# Nanobody swaps against a nucleotidyltransferase domain-containing protein

The target was a bacterial nucleotidyltransferase domain-containing protein.

Target sequence: MKKDKEDIQIQLEPTMLQEIIKRIRDFCPEKIILFGSYGYGKPTIDSDIDLLIIKNNVESKRKESVKIRKELRGFKKPFDIIVTTTQEFEFYSNKWINSVFAEAKRKGIVVYERA

Starting nanobody, numbered sequentially along the chain: EVQLVESGGGLVQAGDSLRLSCTASGRISVLFARAWFRQAPGKEREFVSVIKIVVLTTDYADSVRGRFSISADSAKNTVYLQMNSLKPEDTAVYYCAVGRQRLNTDPRDPASYDHWGQGTQVTVSS

Co-folded model of the target and the binder:
């Protein structure tokens, strides 16, 4: 039986995203923004789940992103994790109009905010 | 292609309860803000309640806080509005809306919502 291939839409299931966010909360984010194709494009089966993690303080953004990516290994999905600070995000999202920060500010989907 | 179907409206007496449902279909995976608005004849559409389904946070208009409760069943793509202690002032068409949550959007503003249902009538008699 042939599948109707053209009607299949790639979507990020809300329950999977809830679990992803639950895992990231242990890293004390202020905000998490979904960007890239899952946020505002047309994702394919090979697309990364692109997450911007905004924290008030972080000692090493690179080390933190590695730790978060490690925590998400169980999902068997490719992730692109960018860690930044609130101050850095506000500065670069305003100053560099073509940056990933500016695009995430304009088009990104807020999937978590600390109360 | 997103469709929203409201149900559960009707005629009740003051003090009664009703539960509204809104079931969504289509490409809704990034539409994480799920809201109820209402519109009485001759008035502008007003915010009632919102739930943000990923983190399950809620907000309410002051006029309904403590009486209405919003909840969601993500497996069924359905949002509910439990309306208790209904008053004649609650008489309106109730609309379900879904939208994205962007940094600079106000979830109480109807303009923040991408898709709307056709509405369900709630009438509360004295």
């Amino acid at each position: 039986m042939k599948k109707d291939k053209e009607d299949i839409q790639i979507q990020l299931e809300p329950t999977m995203l809830q679990e992803i966010i639950k895992r990231i909360r242990d890293f004390c984010p202020e905000k998490i923004i979904l960007f890239g194709s899952y946020g505002y494009g047309k994702p394919t089966i090979d697309s990364d789940i692109d997450l911007l993690i905004i924290k008030n303080n972080v000692e090493s953004k690179r080390k933190e992103s590695v730790k978060i990516r490690k925590e998400l290994r169980g999902f068997k999905k490719p992730f692109d994790i960018i860690v930044t600070t609130t101050q850095e995000f506000e500065f670069y999202s305003n100053k560099w109009i073509n940056s990933v920060f500016a695009e995430a500010k304009r088009k990104g989907i807020v999937v978590y905010e600390r109360a | 292609e997103v469709q929203l179907v409201e149900s559960g409206g009707g005629l009740v007496q003051a003090g009664d309860s009703l539960r509204l449902s809104c079931t969504a279909s289509g490409r809704i995976s990034v539409l994480f803000a799920r809201a109820w608005f209402r519109q009485a004849p001759g008035k502008e559409r007003e915010f009632v309640s919102v739930i943000k389904i990923v983190v399950l946070t809620t907000d309410y208009a002051d006029s309904v806080r403590g009486r209405f409760s919003i909840s969601a069943d993500s497996a069924k793509n359905t949002v509910y509005l439990q309306m208790n202690s209904l008053k004649p002032e609650d008489t309106a068409v109730y609309y379900c809306a879904v939208g994205r949550q962007r940094l600079n959007t106000d979830p109480r503003d109807p303009a923040s919502y991408d898709h709307w249902g056709q509405g369900t009538q709630v009438t509360v008699s004295s």

All structures and outcomes here were computed from predicted interfaces, and none was measured.

## 1. Positions 29 and 103

Swapping serine 29 to asparagine and leucine 103 to arginine weakened the modelled interaction. In the starting nanobody, Ser29 (CDR1) touched the target's Gln11, while Leu103 (CDR3) nestled among target Lys31, Ile33, Phe89, Lys105 and Val110. The mutant had no reliable docking pose. A positive charge probably suited that greasy, lysine-flanked patch poorly, but the swaps were not separated.

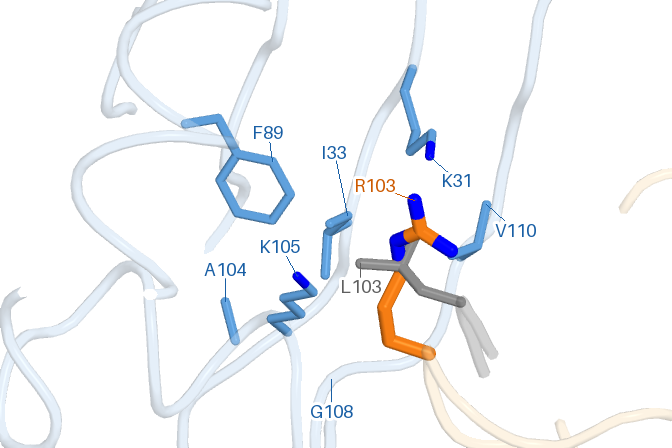
Leucine 103 to arginine near target Lys31, Phe89 and Lys105, with the old side chain gray, the new one orange and target residues blue. These views use one predicted model apiece and draw its polar contacts as dashes; some don't hold up in repeat predictions, and the text doesn't count them.

## 2. Positions 26, 52, 102 and 103

With glycine 26 to proline, lysine 52 to glutamine, arginine 102 to methionine and leucine 103 to isoleucine, the modelled interaction again came out weaker. Only Leu103 had made substantial contact; the others had just grazed the target. The mutant could not be placed confidently, leaving the cause open.

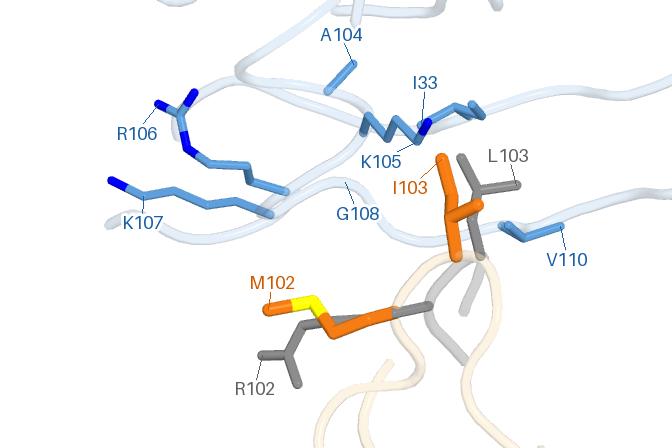
Leucine 103 to isoleucine and arginine 102 to methionine near target Ile33, Lys107 and Val110.

## 3. Position 29

Serine 29 to isoleucine alone gave a weaker modelled interaction than the incumbent, still the starting nanobody. Serine had rested against target Gln11. With no dependable pose for the mutant, contacts could not explain the loss.

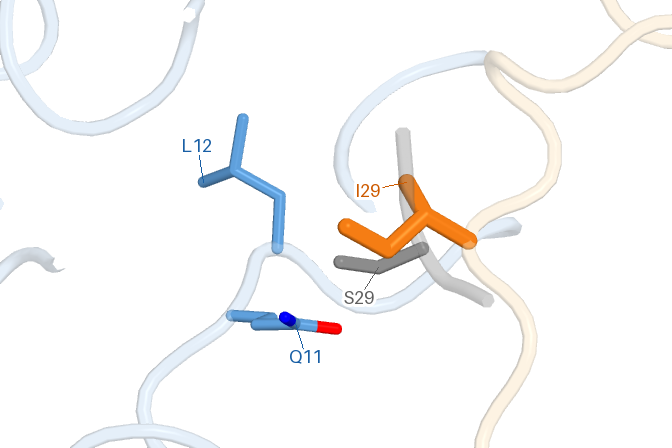
Serine 29 to isoleucine beside target Gln11 and Leu12.

## 4. Positions 52 and 55

Lysine 52 to glutamine and valine 55 to glutamine, both in CDR2, made the modelled interaction much stronger. Lys52 had only brushed target Glu113, whereas Gln52 hydrogen-bonded to the backbone of target Val110. Gln55 kept valine's packing against target Tyr112 and added a hydrogen bond to the Glu113 backbone. Neutral amides plausibly suited the free backbone groups of this target strand. The double mutant became the incumbent.

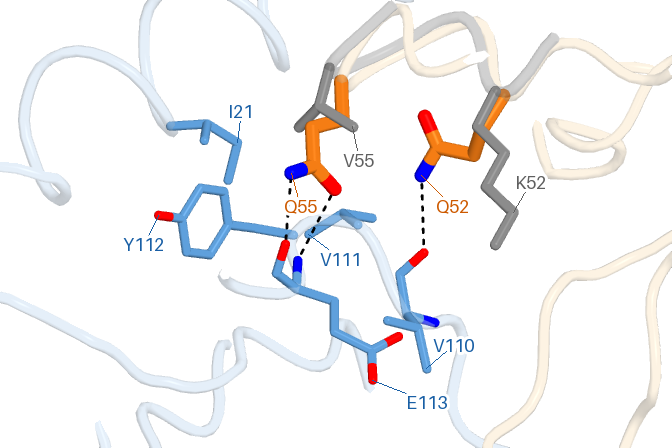
Valine 55 to glutamine and lysine 52 to glutamine along target Val110 to Glu113.

## 5. Positions 26 and 102

After glycine 26 to proline and arginine 102 to glutamate, the modelled interaction was far weaker. Gly26 had skimmed target Gln9, and Arg102 had leaned on target Lys107. No trustworthy pose emerged. Proline may have strained CDR1, or the charge reversal may have disturbed CDR3.

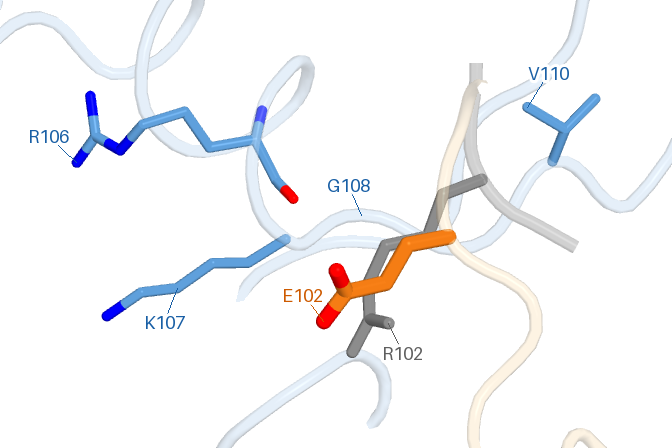
Arginine 102 to glutamate near target Arg106 and Lys107.

## 6. Positions 27, 32, 54 and 101

This mutant combined arginine 27 to tryptophan, phenylalanine 32 to isoleucine, valine 54 to isoleucine and glutamine 101 to asparagine, and the modelled interaction grew stronger. Trp27 lay against target Gln9, Gln11 and Pro43, where arginine had made only glancing contact. Ile32 kept target Ile109 and Val111 but gave up Leu17. Valine 54 had touched Leu17, and the larger isoleucine also reached Pro14, Gln18 and Ile21 on that target helix.

Asn101 retained the backbone pairing with target Val110 and added another hydrogen bond to its backbone. The binder's Gln52 now bonded to the backbone of target Val111, and its Arg100 to that of Gly39. No swap could be credited individually, and all were carried forward.

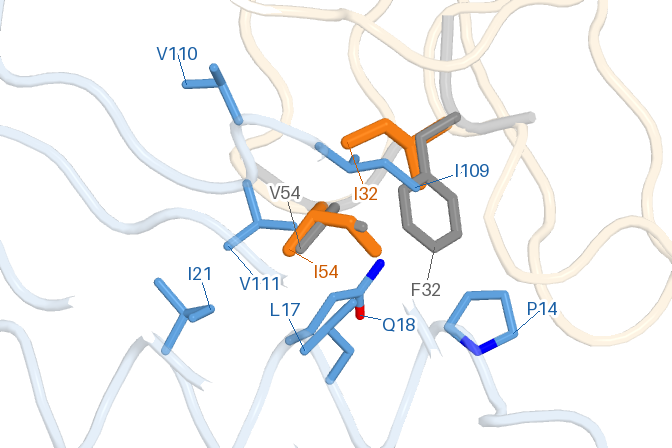
Valine 54 to isoleucine and phenylalanine 32 to isoleucine near target Leu17, Ile21 and Val111.

## 7. Positions 27, 54, 55 and 103

Tryptophan 27 to arginine, isoleucine 54 to valine, glutamine 55 to leucine and leucine 103 to proline sharply weakened the modelled interaction. Arg27 bonded to the target's Gly41 backbone but lost Gln9 and Pro43. Val54 fell short of target Gln18 and Ile21, Leu55 could not keep the Glu113 backbone bond, and Pro103 lost Lys31 and Phe89. The binder's Gln52 also lost its hydrogen bond. New contacts elsewhere apparently did not compensate.

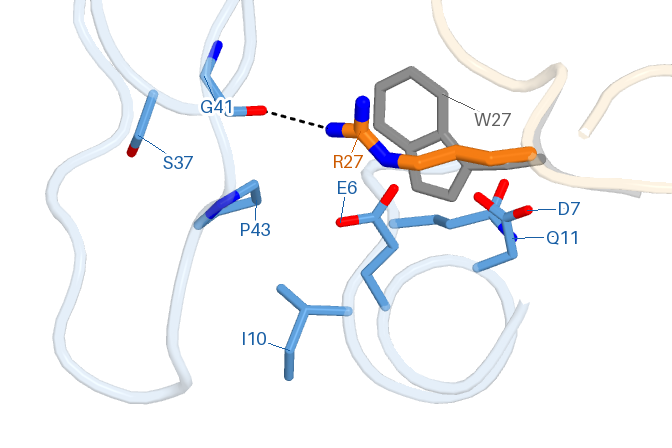
Tryptophan 27 to arginine near target Gln11, Gly41 and Pro43.

## 8. Position 103

Leucine 103 to lysine was enough to make the modelled interaction much weaker, with no credible pose. Leucine had sat against target Lys31, Phe89, Lys105 and Val110. Lysine would put a charge beside hydrophobic side chains and like charges, a likely mismatch that also fitted the earlier arginine result.

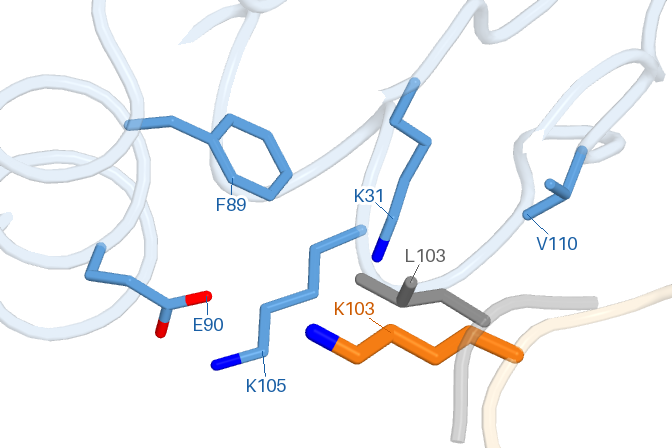
Leucine 103 to lysine among target Lys31, Phe89, Lys105 and Val110.

## 9. Positions 32 and 52

The modelled interaction became far weaker with isoleucine 32 to asparagine and glutamine 52 to lysine. Neither new residue held steady contact, so the packing on target Ile109 and Val111 vanished along with the Val111 backbone bond. Gln55 found new contacts on that strand, but the binder's Val30, Ile53 and Ile54 lost some. Polar asparagine was probably a poor partner for those aliphatic side chains.

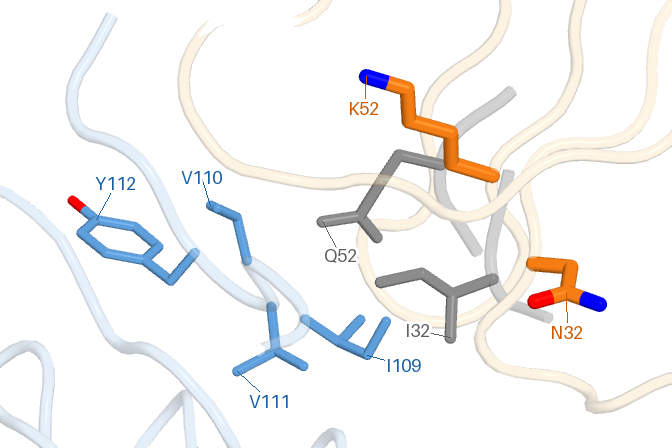
Isoleucine 32 to asparagine and glutamine 52 to lysine beside target Ile109 to Tyr112.

## 10. Positions 29 and 101

Serine 29 to glutamate, paired with asparagine 101 to alanine, left the modelled interaction much weaker. Glu29 touched target Gln11 but no longer Leu12, and the binder's Val30 slipped off target Gly39. Ala101 kept the backbone pairing with target Val110 but lacked the amide for the additional bond. Either swap could have been responsible.

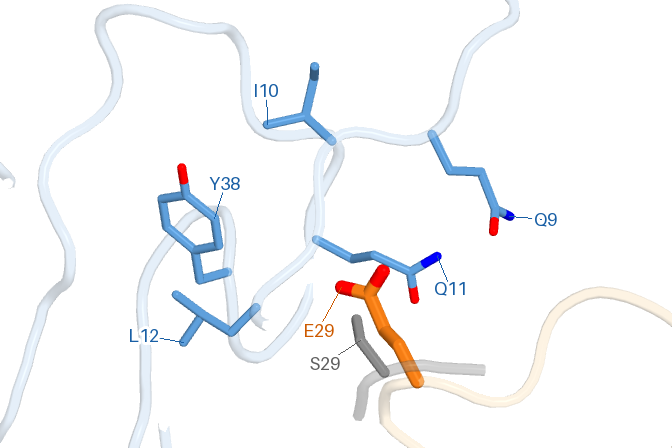
Serine 29 to glutamate near target Gln11 and Leu12.

## 11. Positions 29 and 107

Serine 29 to isoleucine with proline 107 to valine strengthened the modelled interaction, giving a new incumbent. Serine had touched target Gln11 and Leu12; isoleucine packed against Leu12 and Leu17, a more hydrophobic match. The binder's Trp27 traded target Gln9 for Pro14, and its Arg100 lost the Gly39 bond. Binder position 107, in CDR3, made no lasting contact either way. Since Ile29 had hurt in mutant 3, any benefit presumably depended on the intervening swaps or on Val107.

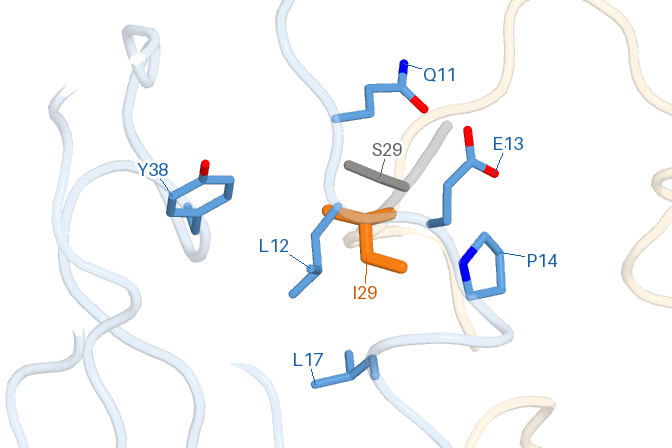
Serine 29 to isoleucine near target Leu12 and Leu17.

## 12. Positions 54 and 102

Isoleucine 54 to threonine plus arginine 102 to isoleucine produced a far weaker modelled interaction and an uncertain pose. Ile54 had covered target Pro14, Leu17 and Gln18, and Arg102 had touched Lys107. Smaller, polar threonine may have served that helix poorly, though losing arginine could also have mattered.

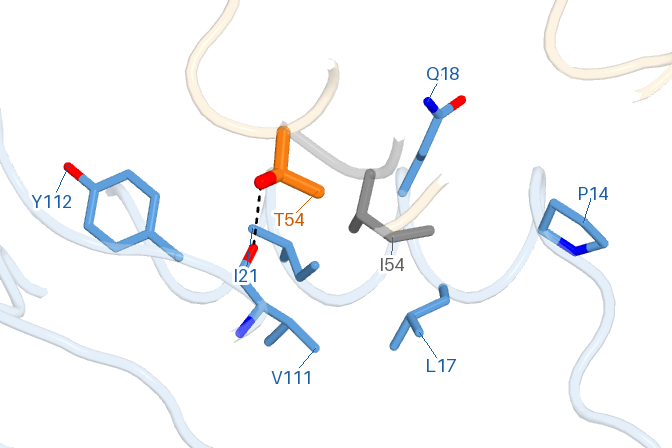
Isoleucine 54 to threonine facing target Pro14, Leu17 and Gln18.

## 13. Positions 55 and 102

Glutamine 55 to glutamate and arginine 102 to lysine greatly weakened the modelled interaction. Yet Glu55 kept its contacts with target Tyr112 and Glu113, and Lys102 still met Lys107. Elsewhere, the binder's Ile54 lost target Pro14 while Arg100 regained the Gly39 bond. These shifts hardly explained the drop; repulsion between Glu55 and target Glu113 was one possibility.

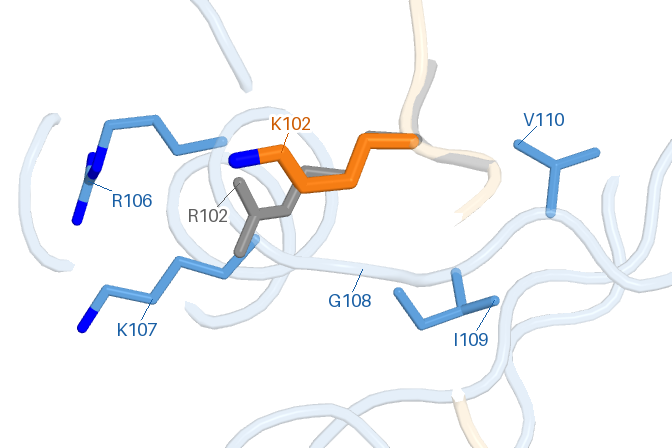
Arginine 102 to lysine beside target Arg106 and Lys107.

## 14. Position 103

Leucine 103 to valine left the modelled interaction essentially unchanged, and the incumbent stayed. Valine kept target Lys105 but lost Lys31, Phe89 and Val110. Alongside the lysine result, this suggested that avoiding positive charge mattered more here than filling the whole patch.

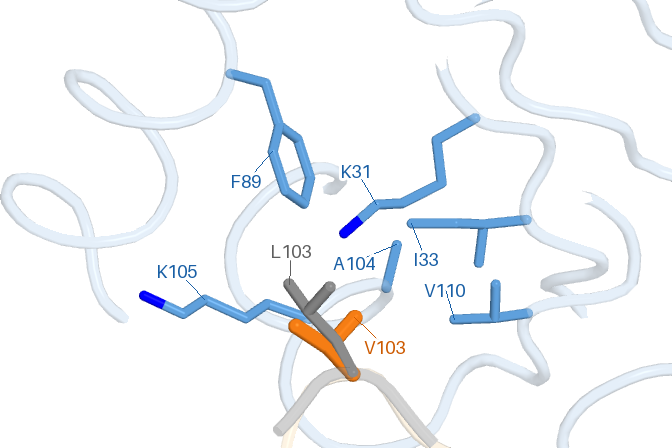
Leucine 103 to valine near target Lys31, Phe89 and Lys105.

## 15. Position 32

Isoleucine 32 to leucine made the modelled interaction far weaker. Leucine held target Ile109 but missed Val111, and the binder's Gln52 lost its bond to the Val111 backbone. Both isoleucine and the original phenylalanine had reached Val111, so shape seemed to matter beyond hydrophobicity.

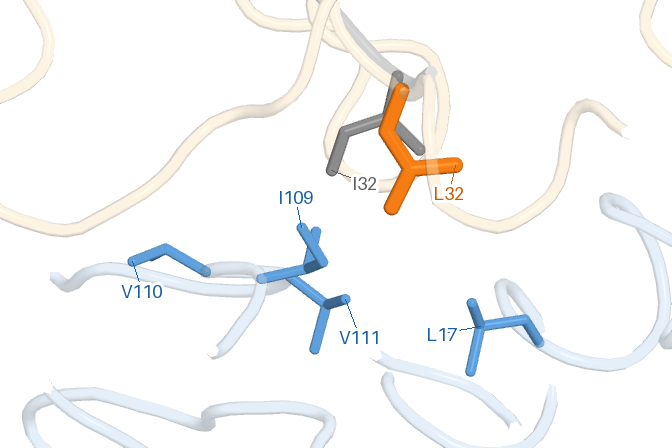
Isoleucine 32 to leucine near target Ile109 and Val111.

## 16. Position 33

With alanine 33 to leucine, the modelled interaction got stronger, and the swap was kept. Neither side chain at this CDR1 position touched the target steadily, so contacts did not explain the gain. Leucine may have helped brace the nanobody's own loops.

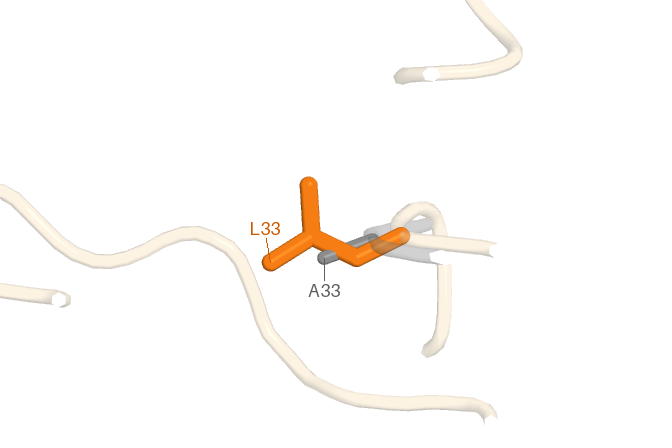
Alanine 33 to leucine, with no target residue close enough to be drawn.

## What this target wants from a binder

The best design was mutant 16, with a confidently predicted interface and a far stronger modelled interaction than the start. It carried Trp27, Ile29, Ile32, Leu33, Gln52, Ile54, Gln55, Asn101 and Val107.

Final sequence: EVQLVESGGGLVQAGDSLRLSCTASGWIIVLILRAWFRQAPGKEREFVSVIQIIQLTTDYADSVRGRFSISADSAKNTVYLQMNSLKPEDTAVYYCAVGRNRLNTDVRDPASYDHWGQGTQVTVSS

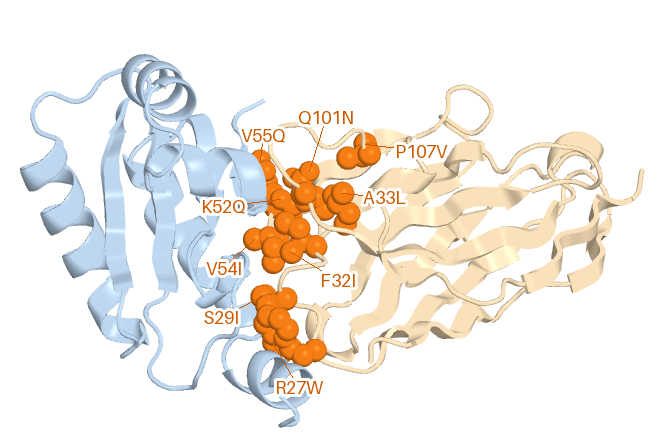
The whole final complex, with the target pale blue, the binder pale orange and side chains that differ from the start as orange spheres.

The predictions favored neutral amides at binder positions 52, 55 and 101, hydrogen-bonding to the target backbone from Val110 to Glu113. They also favored well-fitted hydrophobic side chains: Ile32 against target Ile109 and Val111, Ile53 and Ile54 on the Pro14 to Gln18 helix face, and, in the later background, Ile29 against Leu12 and Leu17. Binder position 103 accepted leucine or valine near target Lys105. Leu33 helped without direct contact, while Trp27 was not among the final design's main contacts.

The clearest things to avoid were lysine at binder position 103 and leucine at 32. The predictions also leaned against a polar residue at 32 or 54, glutamate at 29 or 55, proline at 26 and replacing Arg102, though those swaps were only tested in combinations.